Mutations in a minibinder against a bacterial FeoA-like domain

The binder covers a surface made of neighboring strands and helices on the ferrous iron transporter FeoA-like domain-containing protein from bacteria. All structures here are predicted, and every verdict on binding rests on a calculated assessment of their interfaces, with nothing measured.

Target sequence: MNCATFNNLMTSSVSLKEEYLIVPKNLSQAEINKEYMIKDVIADDKDIVDFLFTLGCFKGETITIISILAENFVITLKDARYSIDSELAAAVLL

Starting binder, 87 residues: GRVIRAIKIEDEPDPSYLRLTFILLRKKKNKDEDDENNRKYSTADVRYNKDKDKVVEAYYYDKNGKKKIDAKGVSLKEFLKILKKLN

Structure prediction before any mutation:
């Protein structure tokens, strides 16, 4: 087992796939401690979209994940910190 | 019912403590048209000691007003279970 194979099998904490992580589709796929710009907020449930707008998730705003805890995403947005669930995070397109 | 959709996180002057505001929204569309007297969401305000992983004090807010949640001393994980049972 060579080092590249070992990295793929044993650890996901080291991001070795830069082309894979250039621009994630949505916030739930984003890396921590990287700043992204919101391109859109889209969800089937309009209450999700309306709620994200109340947090300030507008097109062109920047958003950063500072940690992930139990599938909740702790984010910074407009100088405030929120923990949002994966469904809310998936609605934020990058 | 309602589920936790977001948590606002605020620092306190004492760095051991956080103020957490849990925001609970409806899971799916329910047709209740008494929204004038009934909030569309509920909140739980919690003072949490992050160094000890202990809830210090917690309150729940809905259409009936404010009520204290009996969760002093529980871990955050256990508090989330208590909160989900209330909804």
């Amino acid at each position: 087992m060579n080092c590249a194979t070992f990295n793929n099998l044993m650890t996901s904490s080291v991001s070795l796939k830069e082309e894979y992580l250039i621009v994630p589709k949505n916030l739930s796929q984003a890396e921590i401690n990287k700043e992204y710009m919101i391109k859109d907020v889209i969800a089937d449930d309009k209450d999700i979209v309306d709620f994200l707008f109340t947090l300030g998730c507008f097109k062109g705003e920047t958003i950063t994940i500072i940690s992930i805890l139990a599938e909740n995403f702790v984010i910074t947005l407009k100088d405030a910190r929120y923990s949002i669930d994966s469904e809310l995070a998936a609605a934020v397109l990058l | 019912g309602r589920v936790i959709r977001a948590i606002k996180i605020e620092d306190e002057p004492d760095p051991s403590y956080l103020r957490l505001t849990f925001i609970l929204l409806r899971k799916k569309k329910n047709k209740d048209e008494d929204d004038e007297n009934n909030r569309k969401y509920s909140t739980a305000d919690v003072r949490y000691n992050k160094d000890k992983d202990k809830v210090v004090e917690a309150y729940y807010y809905d259409k009936n007003g404010k009520k204290k949640i009996d969760a002093k001393g529980v871990s955050l994980k256990e508090f989330l279970k208590i909160l989900k049972k209330l909804n």

Each step mutates the incumbent, the best design so far, and is compared with it. Mutations always refer to the binder.

1. What happens when A6I and I9D enter the first strand? Predicted binding is reduced. In the incumbent, Ala6 lies against target Phe51, while Ile9 touches target Val74 and Arg81 and pairs with the latter's backbone. The variant cannot be placed confidently. Crowding at position 6 or a charge at a hydrophobic contact could be responsible.

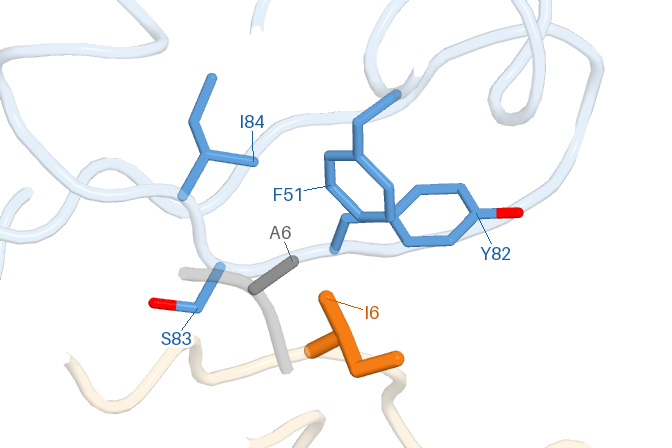
A6I is shown near target Phe51, Tyr82, Ser83 and Ile84, with the old side chain gray, the new one orange and target residues blue. These views use one predicted model apiece and draw its polar contacts as dashes; the text goes by what most predictions agree on, which may be fewer bonds.

2. How does K27L, in the second strand, fare? The calculation favors it, and it joins the incumbent. Neither the lysine nor the leucine keeps a steady contact with the target here, so the contacts do not explain the gain.

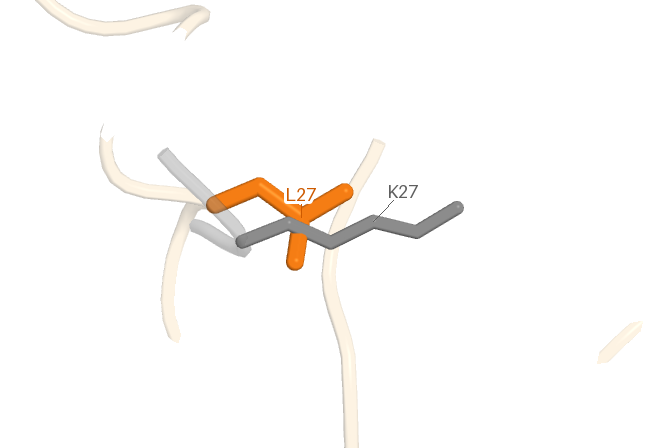
K27L is shown with no target residue near enough to draw.

3. What follows from A6Q in the first strand with K31N in a loop? They are expected to hurt greatly. Binder Ala6 rests on target Phe51, and binder Lys31 forms salt bridges with target Asp45 and Asp47. No reliable pose emerges for the variant, perhaps because it puts a larger, polar group beside the ring and removes a complementary charge.

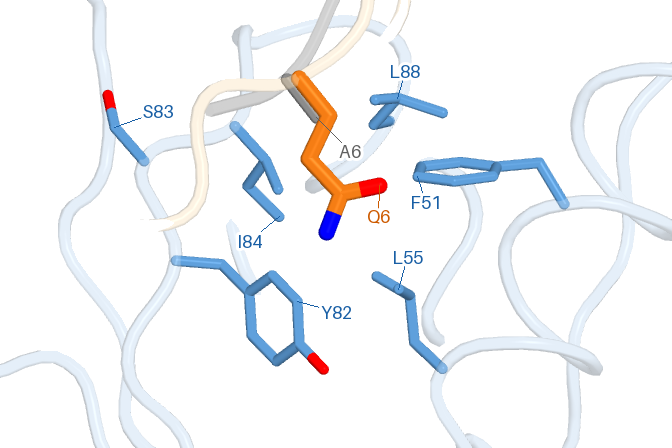
A6Q appears among target residues including Phe51, Leu55 and Leu88.

4. Does K8R, in the first strand, alter the prediction? Predicted binding is essentially unchanged, and the incumbent stays. Arginine lies against target Tyr82 as lysine does, suggesting that either long, positive side chain suits this ring.

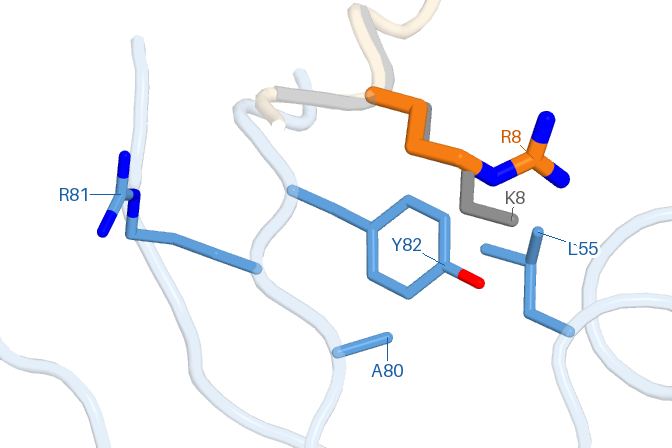
K8R is drawn with target Leu55, Ala80, Arg81 and Tyr82.

5. What about the first-strand neighbors I7R and K8N? The pair is strongly disfavored by the calculation. In the incumbent, Ile7 touches target Phe6 and shares a backbone hydrogen bond with target Ser83, while Lys8 meets target Tyr82. The variant's placement is uncertain. These side chains may support the pairing of binder and target strands, but their effects are not separated.

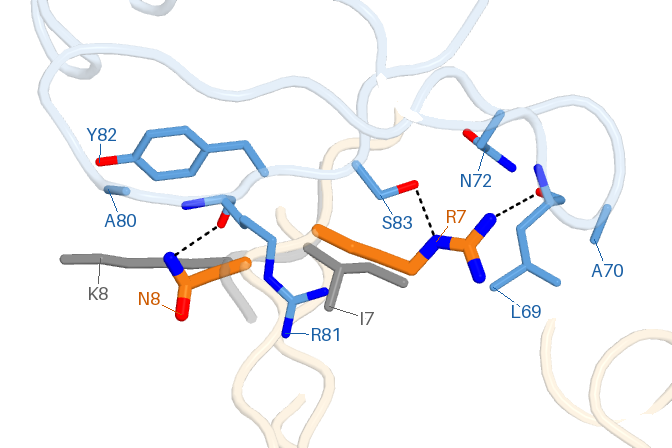
I7R and K8N are shown near target Arg81, Tyr82 and Ser83.

6. How do L25W in the second strand and L76V in the helix compare with the incumbent? They leave predicted binding about the same and are not kept. Binder Leu25 touches only target Phe51, whereas tryptophan also reaches target Asp47 and Ile48. Binder position 76 loses its contact with target Phe6, and the pose shifts, so gains and losses may cancel.

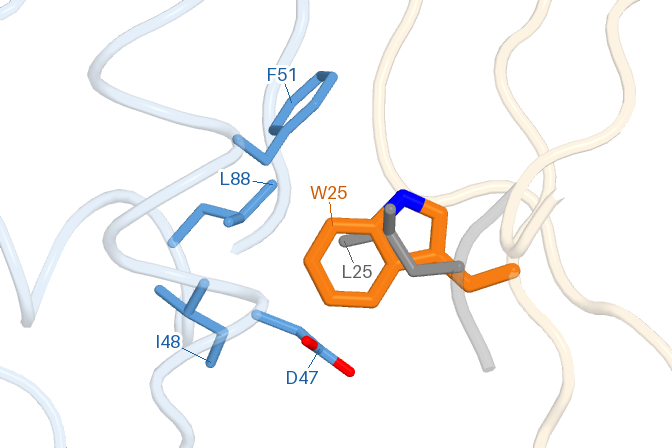
L25W appears with target Asp47, Ile48, Phe51 and Leu88.

7. What does D11Y do in the first strand? It is expected to hurt. Binder Asp11 forms a salt bridge with target Arg81. Tyrosine still hydrogen-bonds to the arginine and leans against it, but those contacts apparently fall short of a charge pair.

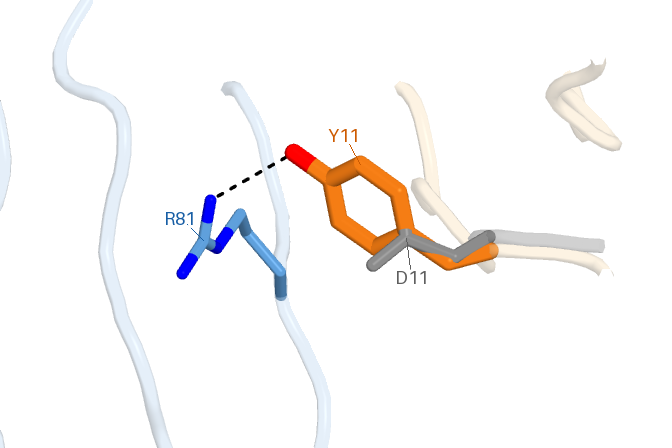
D11Y is shown beside target Arg81.

8. How is the loop mutation K31Y judged? The calculation disfavors it. Lysine's salt bridges to target Asp45 and Asp47 give way to a tyrosine that only grazes Asp47. A positive charge seems the better partner for this acidic patch.

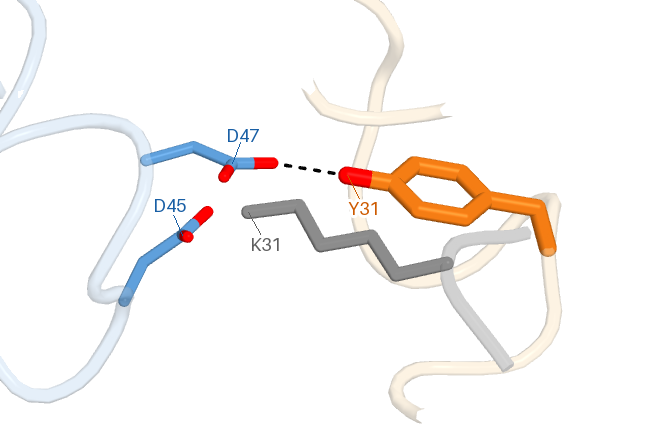
K31Y is drawn with target Asp45 and Asp47.

9. What comes of I23E in the second strand with K50M in a loop? Predicted binding is sharply reduced. Beforehand, binder Ile23 sits against target Phe51, and binder Lys50 just brushes target Asn7. Afterward, the complex has no dependable arrangement. Burying a carboxylate against the ring is the likelier cost, though neither mutation is tested alone.

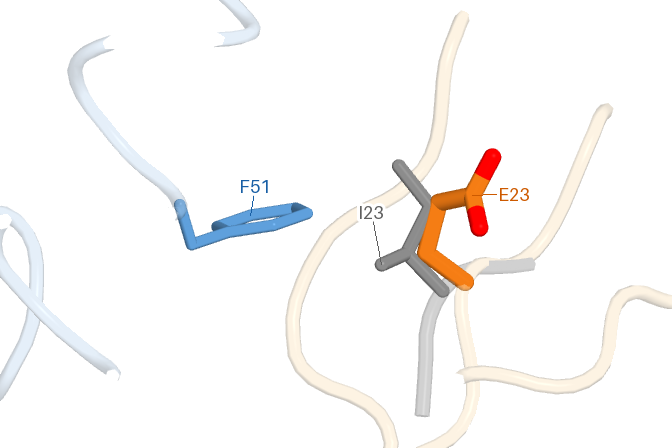
I23E appears beside target Phe51.

10. What if first-strand K8R is combined with L76V in the helix? Predicted binding hardly moves, and neither is carried forward. Binder positions 8 and 76 keep their contacts with target Tyr82 and Phe6, respectively. Binder Leu20 now meets target Met10, and binder Lys77 and Leu80 meet target Cys3, with no evident net benefit.

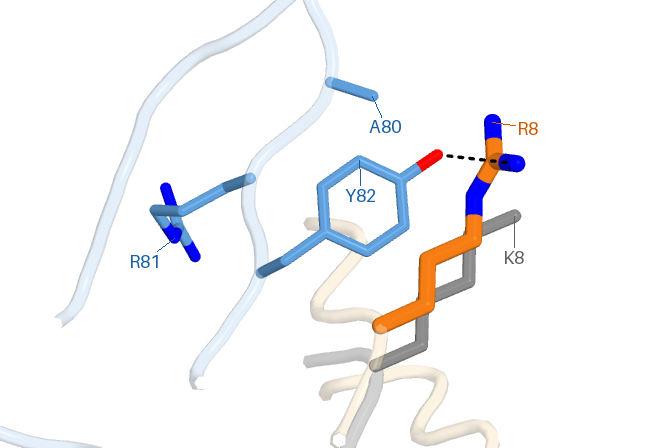
K8R is shown with target Ala80, Arg81 and Tyr82.

11. Where does Y41E, in the third strand, leave the design? Its predicted binding is reduced. Binder Tyr41 rests against target Phe51, whereas glutamate finds no lasting partner. The loss of aromatic packing is a plausible cause.

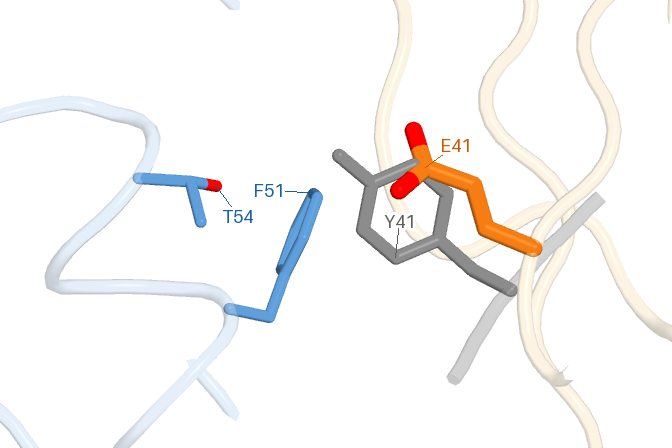
Y41E is drawn near target Phe51 and Thr54.

12. How do first-strand K8P and loop mutation K31D fare together? The calculation heavily disfavors them. The incumbent's Lys8 contacts target Tyr82, and its Lys31 pairs with target Asp45 and Asp47, but the variant cannot be positioned reliably. Proline may distort the strand, and aspartate may repel the acidic patch.

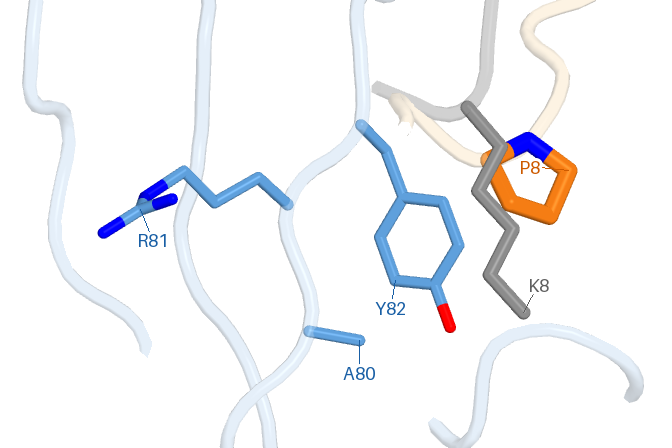
K8P appears with target Ala80, Arg81 and Tyr82.

13. What is the effect of K40E in a loop with D53L in the fourth strand? The pair is expected to hurt. Binder Lys40 forms a salt bridge with target Asp50, despite lying near target Lys46. Glutamate holds no steady contact, and the pose shifts. Binder position 53 has no regular target partner in either design, so the lost bridge is the more visible explanation.

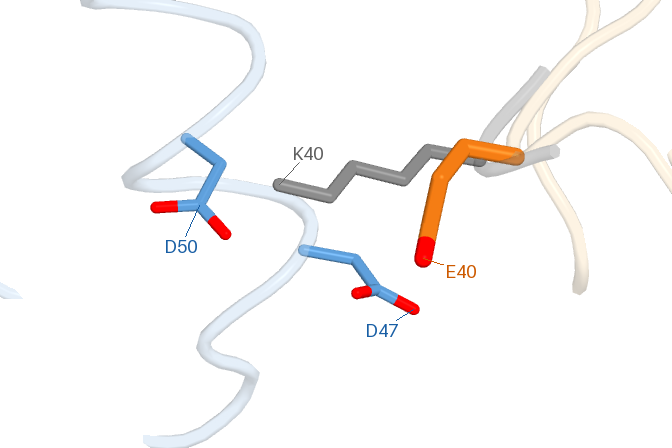
K40E is shown near target Asp47 and Asp50.

14. What happens with R5F in the first strand and L24I in the second? Predicted binding is greatly improved, and both enter the incumbent. Binder Arg5 forms salt bridges with target Asp85 and Glu87 and a backbone hydrogen bond with Asp85, whereas phenylalanine only skims target Phe51, Ser83 and Leu88. Binder position 24 has no steady contact either way. The pose shifts, however: binder Arg2 pairs with target Glu87, binder Ile4 meets target Phe51, and binder Ala6 reaches target Leu55. This new fit may explain the gain, which cannot be assigned to either mutation alone.

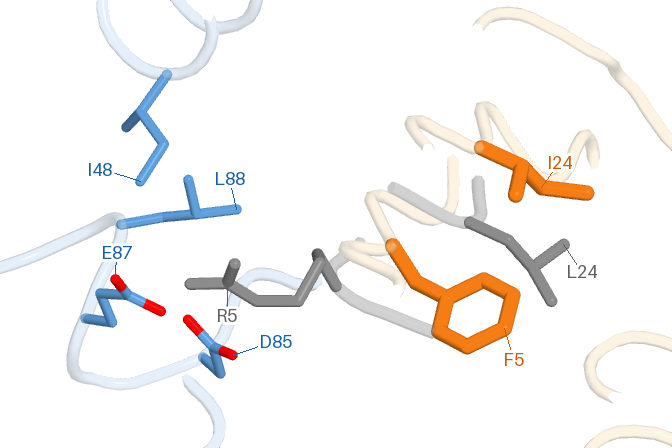
R5F and L24I are drawn with target Ile48, Asp85, Glu87 and Leu88.

15. How does the first strand take I4N and D11N? Predicted binding is greatly reduced. Binder position 4 trades hydrophobic contact with target Phe51 and Leu88 for hydrogen bonds to target Asp85 and Glu87. At position 11, the salt bridge to target Arg81 becomes a hydrogen bond. New contacts from binder Leu25 to target Ile48 and from binder Lys40 to target Asp47 apparently do not compensate.

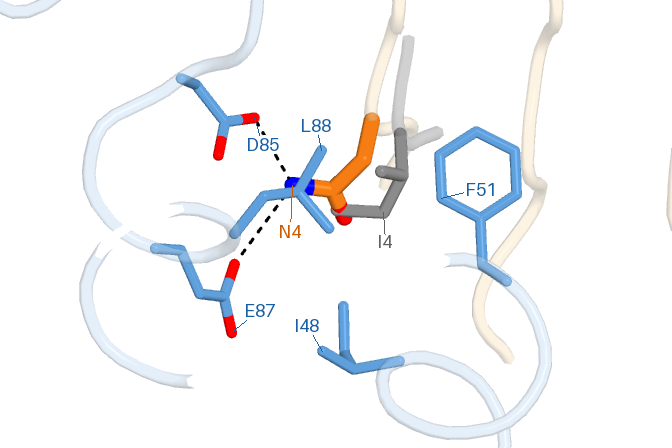
I4N appears with target Ile48, Phe51, Asp85, Glu87 and Leu88.

16. What do I23F in the second strand and L80K in the helix bring? They are expected to help, and both are kept. Phenylalanine retains isoleucine's contact with target Phe51 and extends to target Leu55. Binder Lys80 lightly touches target Asn72, where leucine has no steady partner, and binder Leu25 gains target Ile48. Fuller coverage of the hydrophobic surface is a reasonable explanation, though I23F is not isolated.

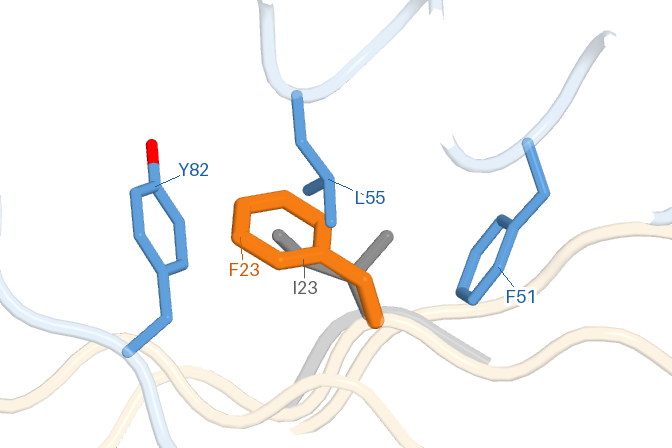
I23F is shown with target Phe51, Leu55 and Tyr82.

17. What about F23A and K80M at those same positions? The calculation disfavors them, so the incumbent stands. Alanine still touches target Phe51 but loses target Leu55, and methionine gives up the faint contact with target Asn72. This fits a preference for hydrophobic bulk at binder position 23, although both positions again change together.

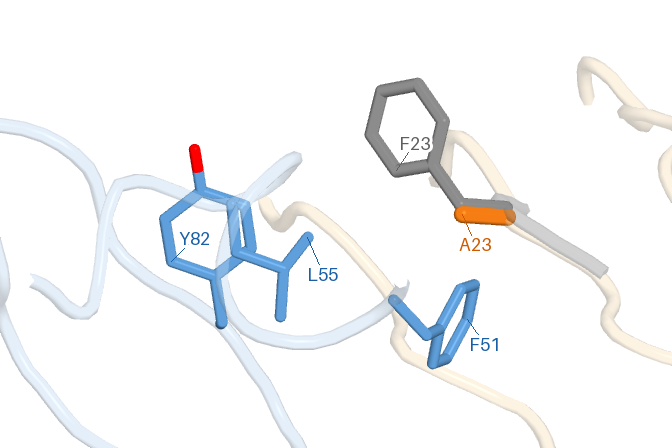
F23A is drawn with target Phe51, Leu55 and Tyr82.

The best design overall is the one from step 16, carrying R5F, I23F, L24I, K27L and L80K. Its predicted binding is greatly improved over the start, and its interface is modelled with confidence.

Final sequence: GRVIFAIKIEDEPDPSYLRLTFFILRLKKNKDEDDENNRKYSTADVRYNKDKDKVVEAYYYDKNGKKKIDAKGVSLKEFKKILKKLN

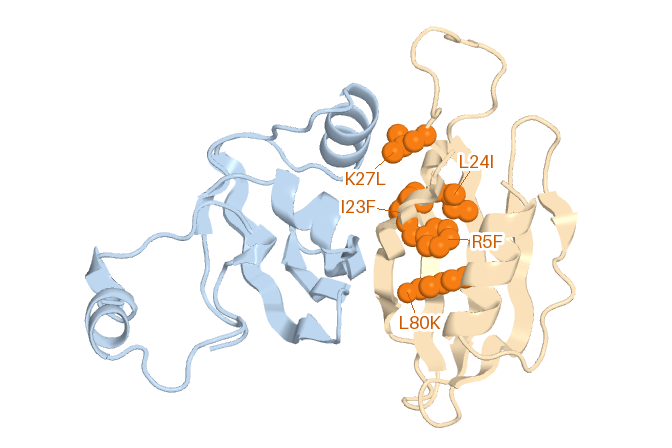
The final complex shows the target in pale blue and the binder in pale orange, with side chains that differ from the start as orange spheres.

Against this target, the predictions favor a paired strand beside a hydrophobic cluster. Binder Ile7 and Ile9 make backbone hydrogen bonds with target Ser83 and Arg81. Along that strand, lysine or arginine at position 8 suits target Tyr82, and aspartate at position 11 complements target Arg81. Binder Ile4, Ala6, Phe23, Leu25 and Tyr41 surround target Phe51, and the cluster, joined by binder Leu27, extends to target Ile48, Leu55 and Leu88. A small side chain appears preferable at position 6, an aliphatic one at 4, and aromatic ones at 23 and 41.

Near the target's acidic residues, the predictions favor positive charge. Binder Arg2 and Lys40 pair with target Glu87 and Asp47 in the final model, and binder Lys31 serves similarly in the earlier pose. The disfavored variants, many of them double mutants, suggest avoiding acidic or amide side chains around target Phe51, proline or a charge in place of isoleucine in the paired strand, and loss or reversal of the charges at binder positions 11, 31 and 40.